# Side-chain replacements in a nanobody designed against a DUF86 domain-containing protein

The target is a DUF86 domain-containing protein from the Bacteroidota/Chlorobiota group: MTLKKRNYRIYLEDIHLSMTRIVEYVGDISFDGFKQNHLIIDAVVRNFEIIGEASKNIPEQIKEKYPEIPWKKMYSLRNLMSHEYFGVDYEMIWEIITSDLPQNIKDMSKILKAE

The starting binder is a 126-residue nanobody (VHH): QVQLQESGGGLVAAGGSLRLSCAASGNVSSIKVMGWYRQAPGKERELVASIIRSGRTKYADSVKGRFTISRDNAKNTVYLAMASLKPEDTAVYYCAATRWLMAFQDSSDPDLWDYWGQGTQVTVSS

Backbone model:
């Protein structure tokens, strides 16, 4: 239904914006700089939580249409961050930011143009 | 467009050893995480071990100290060396892969994997 399709677009926009913010916050710092900067870490964690929560609200039909986005993986990562603060692997978070997110942002941009 | 092909399964006596291989083909440069799952009759598919390209690994508690996952990046192949095998290790073993490092943080959920092999049977006789 047309109104329901427009409602989920807000969540697609939230995902794309939060991914973009994470990359912006990290900028050109090193992993050592990232690991020592609690303000950037907290902002990154918060934006991963936004991404994962928004992905829950995307209709299954849209998720099936765009399998290039790791919808379930984003929600799983959000659950880990919300419940495992002392067990968070900052090196893996850094590698996700630098290795996964750039492609995720490109794919989200294409989806937003098509929807 | 990644295909995974397992090999090395078979029948082995308890206490024995076996080595599984999984060769990846197709768009293999996109693969960031590989792993092994197993499914015993009447049970859910469970993670055995996972590995990322840099060599970091995770293991299920039930196989720690007995199984070793390793990776040959040049051949795009992952191995599972299984030692001290027990009858409860009897299962179909599946190779799995994904293009996203974010799956490694919680690799126990089979829905987080993009590609699956067809499986190879491992039977450990008592």

Numbering runs sequentially along each chain and follows no antibody scheme. Every structure and binding outcome here comes from computational prediction rather than measurement.

The site is mostly helical. One side runs from target Pro70 to Leu80 and includes the basic Lys72 and Lys73. The other runs from target Asp89 to Asn104, mixing acidic residues with the nonpolar Met92 and Ile96. The starting nanobody engages both mainly through CDR3, with further contacts from its Lys32 in CDR1 and its Ile52 and Arg56 in CDR2.

Each variant is built on, and compared with, the best design so far, which I call the working design.

## Tyrosine in place of Trp100

For this binder, tyrosine in place of Trp100 is predicted to hinder binding severely. The CDR3 tryptophan lies against target Pro70, Lys73, Asp100, Gln103 and Asn104, spanning both sides of the site. With tyrosine, the model cannot place the nanobody reliably, so there are no new contacts to interpret. Presumably the smaller ring cannot cover the same surface. Trp100 stays.

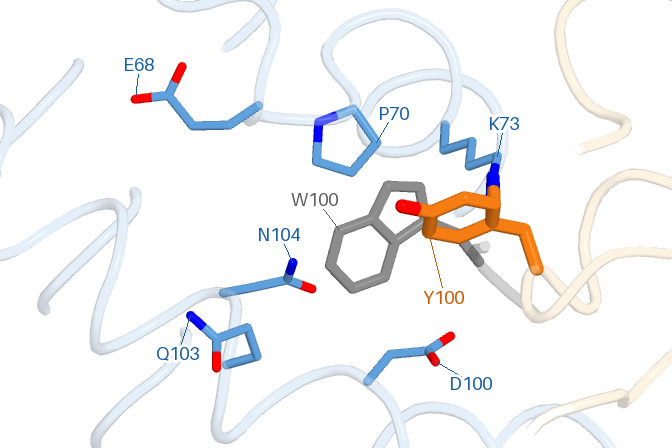
Tyrosine (orange) in place of Trp100 (gray), with target Pro70, Lys73, Asp100, Gln103 and Asn104 in blue. These views use one predicted model apiece and draw its polar contacts as dashes; some don't hold up in repeat predictions, and the text doesn't count them.

## Glycine in place of Asp106

The predicted consequence of glycine in place of Asp106 is roughly preserved binding. The aspartate, in CDR3, hydrogen-bonds to target Ser76, which glycine only grazes. That bond seems to be worth little, as is common when water can satisfy the same groups. The working design keeps Asp106.

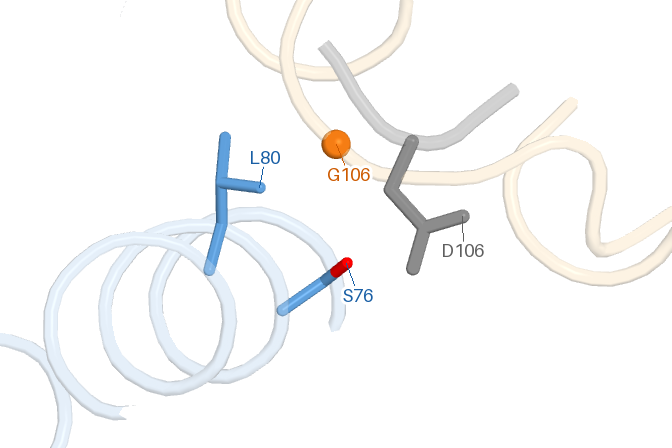
Glycine in place of Asp106, with target Ser76 and Leu80.

## Asparagine in place of Thr98

Asparagine in place of Thr98 improves predicted binding. At this position early in CDR3, both residues merely brush target Lys73, while binder Met102 loses its packing against target Asp100. These contacts do not account for the gain. Asn98 joins the working design.

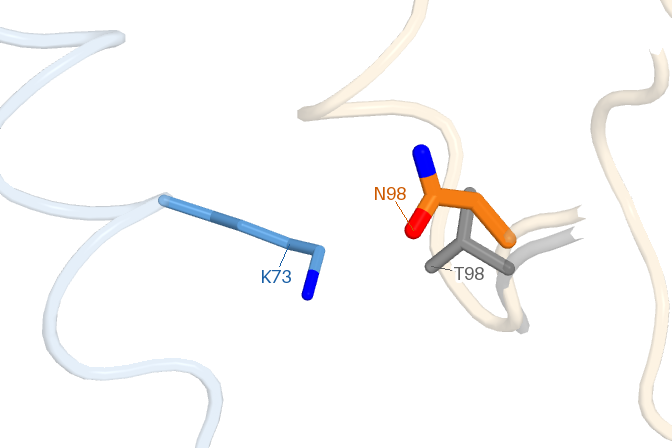
Asparagine in place of Thr98, with target Lys73.

## Isoleucine in place of Val33

For this binder, isoleucine in place of Val33 helps binding in the model. Neither side chain makes a lasting target contact from this CDR1 position, but binder Met102 recovers its packing against target Asp100. The extra methylene may support CDR3 from within the nanobody. Ile33 is carried forward with Asn98.

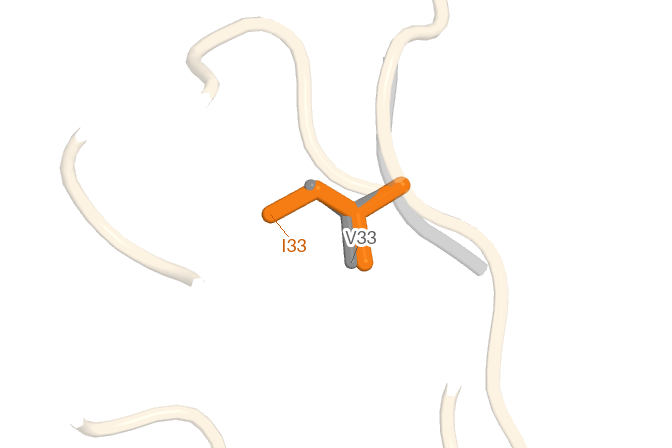
Isoleucine in place of Val33, with no target residue near enough to show.

## Phenylalanine in place of Arg56

The computed consequence of phenylalanine in place of Arg56 is weakened binding. This CDR2 arginine forms a salt bridge with target Asp89 and rests against target Met92. Phenylalanine keeps the methionine contact but has no charge to offer the aspartate, which suggests that packing alone is not enough here. Arg56 stays.

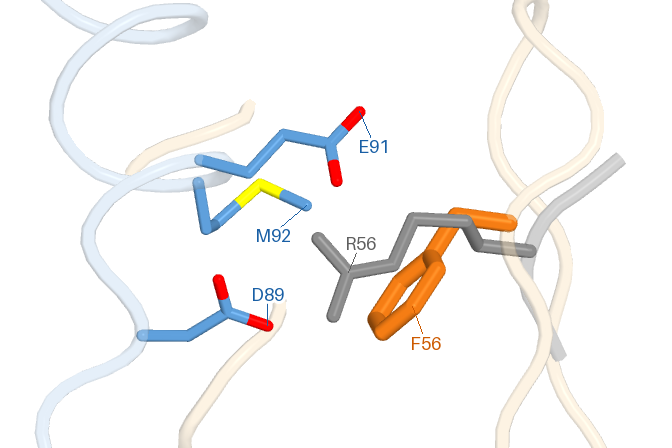
Phenylalanine in place of Arg56, with target Asp89, Glu91 and Met92.

## Proline in place of Ser108

Proline in place of Ser108 has essentially no effect on predicted binding. Neither residue holds a contact with the target, though the hydrogen bond to target Ser76 passes from binder Asp106 to binder Gln105. This part of CDR3 apparently accepts proline's restricted backbone without profiting from it. The replacement is not kept.

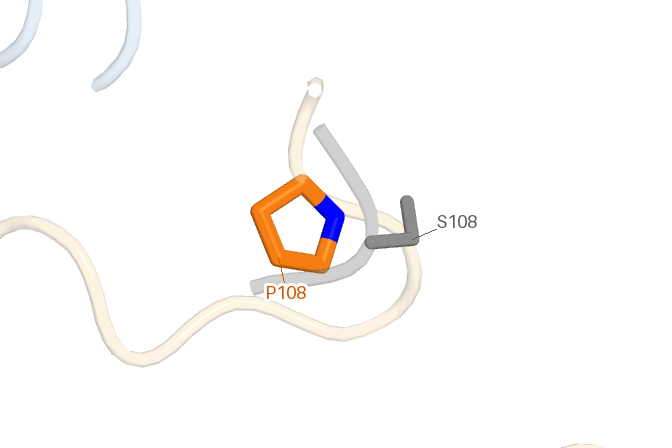
Proline in place of Ser108, with no target residue close enough to draw.

## Serine in place of Arg56

For this binder, serine in place of Arg56 is expected to hinder binding. The short side chain gives up both the salt bridge to target Asp89 and the packing against target Met92. Serine and phenylalanine differ greatly, yet both lose the charge pair, making it the likeliest shared cause. The working design retains arginine.

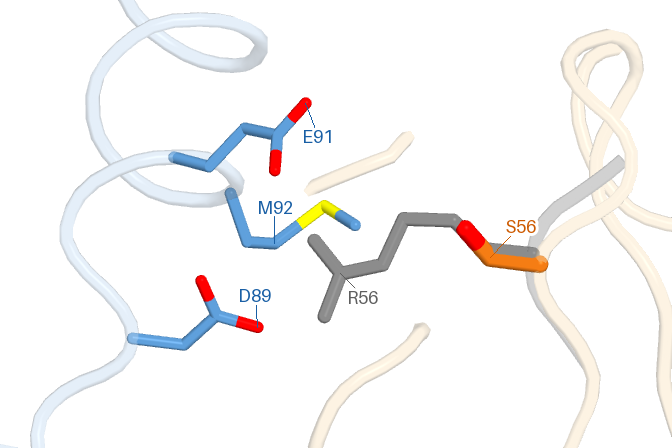
Serine in place of Arg56, with target Asp89, Glu91 and Met92.

## Asparagine in place of Asp109

The modelled consequence of asparagine in place of Asp109 is strengthened binding. The CDR3 aspartate only skims target Lys72, and its neutral counterpart has no persistent target contact. Elsewhere, binder Asn98 gains a hydrogen bond to target Lys73, while binder Asp111 loses its salt bridge with target Lys72.

Removing a negative charge near a lysine might look unhelpful, but this stretch of the loop is rich in aspartates, and easing their mutual repulsion may let it settle differently. Asn109 joins Ile33 and Asn98 in the working design.

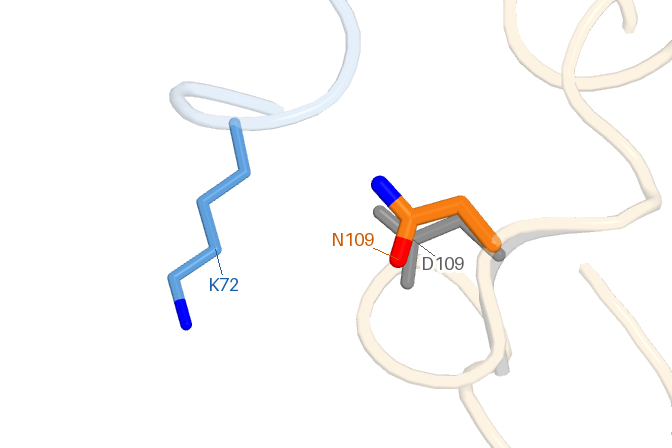
Asparagine in place of Asp109, with target Lys72.

## Arginine in place of Asn98

Arginine in place of Asn98 sharply weakens predicted binding. The hydrogen bond to target Lys73 gives way to simple packing, putting a long, positive side chain beside a positive lysine.

Neighbouring contacts shift too. Binder Met102 and Ala103 now reach target Leu77, and Ala103 also meets target Ser76. Packing is lost between binder Met102 and target Asp100, and between binder Gln105 and target Met92. Bulk and charge repulsion plausibly combine to displace the loop. Asn98 stays.

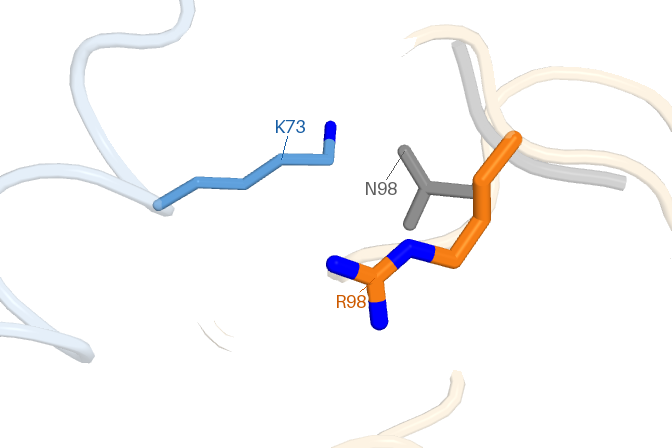
Arginine in place of Asn98, with target Lys73.

## Alanine in place of Leu101

For this binder, alanine in place of Leu101 hinders computed binding. The backbone hydrogen bond from this CDR3 position to target Asp100 survives, but leucine's packing against target Glu95 disappears, and binder Lys32 loses a hydrogen bond to target Ser99. New hydrogen bonds, from binder Ser54 to target Glu95 and from the backbone of binder Leu112 to target Lys73, apparently fail to compensate. Leu101 is retained.

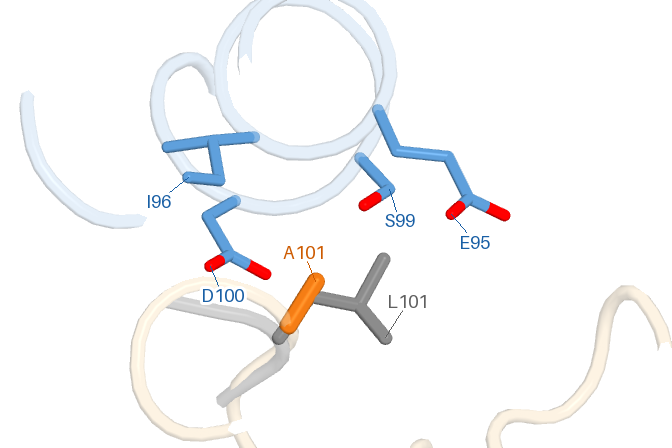
Alanine in place of Leu101, with target Glu95, Ile96, Ser99 and Asp100.

## Phenylalanine in place of Arg99

The expected consequence of phenylalanine in place of Arg99 is largely unchanged binding. The CDR3 arginine makes only glancing contact with target Pro67 and Glu68, and phenylalanine does no more with target Asp100. Binder Gln105 also comes away from target Met92, at no evident cost. Such a large chemical change is probably tolerated because neither side chain really engages the target. Arg99 stays.

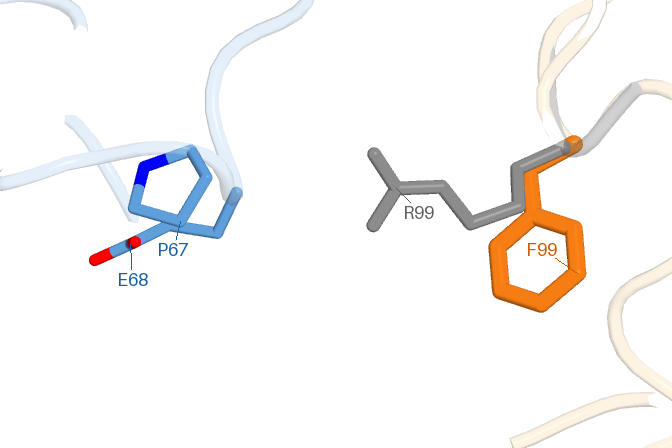
Phenylalanine in place of Arg99, with target Pro67 and Glu68.

## Histidine in place of Met102

Histidine in place of Met102 greatly weakens binding in the model. This CDR3 methionine nestles among target Pro70, Lys73, Met74, Ile96 and Asp100. Histidine keeps the backbone hydrogen bond to target Asp100 and adds a hydrogen bond to target Asn104, but no longer reaches Pro70 or Met74. Binder Gln105 also loses its packing against target Met92.

A rigid, polar ring seems a poor substitute for a flexible, nonpolar chain in this pocket, even with an added hydrogen bond. Met102 stays.

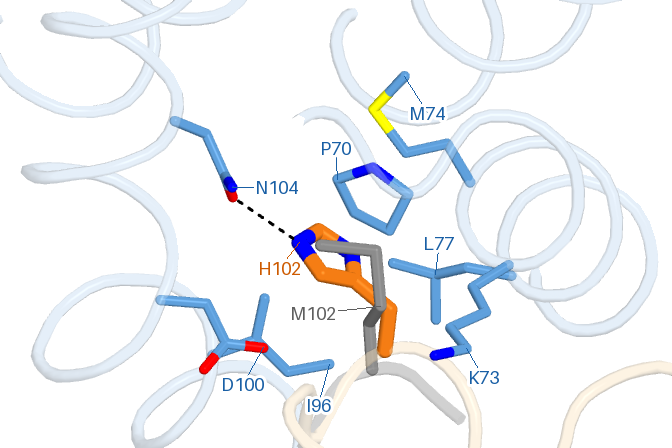
Histidine in place of Met102, with target Pro70, Lys73, Met74, Ile96, Asp100 and Asn104.

## Aspartate in place of Leu112

For this binder, aspartate in place of Leu112 is predicted to hinder binding badly. The leucine, late in CDR3, leans against target Lys72 and Lys73. Aspartate makes only a backbone hydrogen bond to Lys73, with no salt bridge to either. Binder Asn98 and Asp106 also lose their hydrogen bonds to target Lys73 and Ser76, respectively.

Lysine has a long hydrocarbon stem beneath its charged tip, and this position probably faces those stems, which would suit leucine better than an acid. Leu112 is kept.

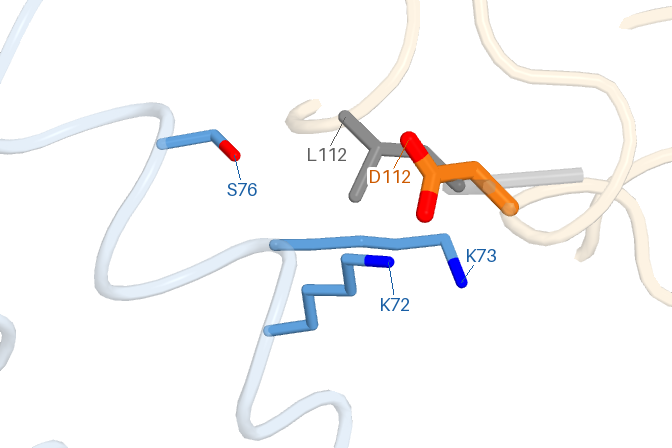
Aspartate in place of Leu112, with target Lys72, Lys73 and Ser76.

## Glutamate in place of Asp111

The predicted consequence of glutamate in place of Asp111 is more or less preserved binding. In the working design, this CDR3 aspartate has no stable target contact, whereas the longer glutamate forms a salt bridge with target Lys72. The attraction may be offset by the cost of shedding water and ordering flexible side chains. Asp111 stays.

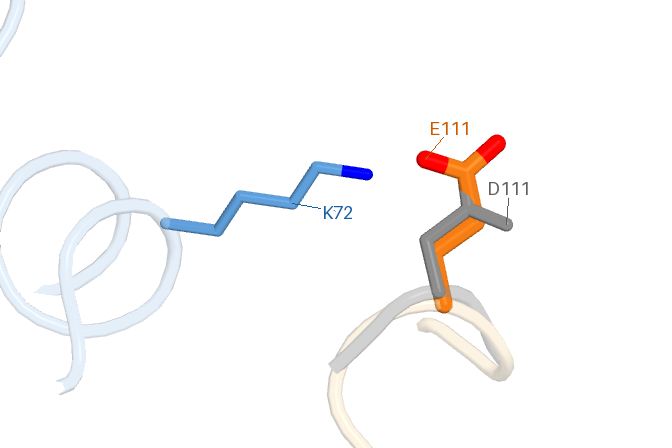
Glutamate in place of Asp111, with target Lys72.

## Phenylalanine in place of Leu101

Phenylalanine in place of Leu101 weakens modelled binding. The ring keeps leucine's contact with target Glu95 and spreads onto target Met92, Ser99 and Asp100, with the backbone hydrogen bond intact. Binder Gln105 moves from target Met92 to Asp89, and binder Leu112 gains a backbone hydrogen bond to target Lys73.

However, binder Lys32 loses a hydrogen bond to target Ser99, as it does with alanine here, and binder Asn98 loses its bond to target Lys73. Leucine may be the size that fills this spot without disturbing its neighbours, and it remains in place.

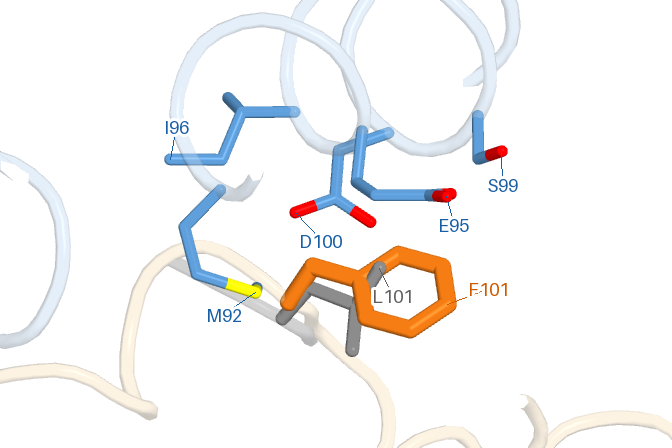
Phenylalanine in place of Leu101, with target Met92, Glu95, Ile96, Ser99 and Asp100.

## The final design

The best design overall carries isoleucine in place of Val33, asparagine in place of Thr98 and asparagine in place of Asp109. It is predicted to bind far better than the starting nanobody, and its interface is modelled with confidence.

Its sequence is: QVQLQESGGGLVAAGGSLRLSCAASGNVSSIKIMGWYRQAPGKERELVASIIRSGRTKYADSVKGRFTISRDNAKNTVYLAMASLKPEDTAVYYCAANRWLMAFQDSSNPDLWDYWGQGTQVTVSS

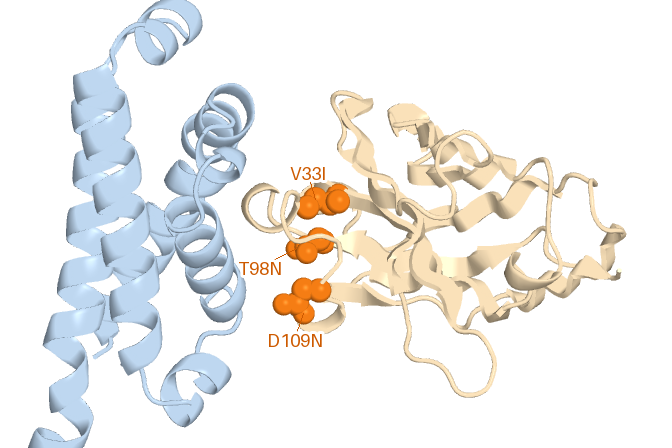
The whole final complex, with the target pale blue, the binder pale orange and its Ile33, Asn98 and Asn109 side chains as orange spheres.

## What this target wants from a binder

The predictions favor a nonpolar CDR3 core: a broad tryptophan at binder position 100, a flexible methionine at 102 reaching target Pro70 and Met74, a medium-sized leucine at 101, and another leucine at 112 against target Lys72 and Lys73.

Around that core, they favor arginine at binder position 56 to pair with target Asp89, and a small neutral amide at 98 beside target Lys73. Binder Lys32 and Asp114 form salt bridges with target Asp100 and Lys73, respectively, though neither is tested by replacement. Binder Ile33 and Asn109 appear to help indirectly, so positions just outside the interface deserve attention. The replacements tried at binder positions 99, 106, 108 and 111 make little predicted difference.

On the binder, the predictions argue against a smaller ring at 100, a polar ring at 102, an acid at 112, a bulky cation at 98, loss of the charge at 56, and shrinking or enlarging Leu101. They favor preserving the fit of the core over adding a hydrogen bond or extra contact at its expense.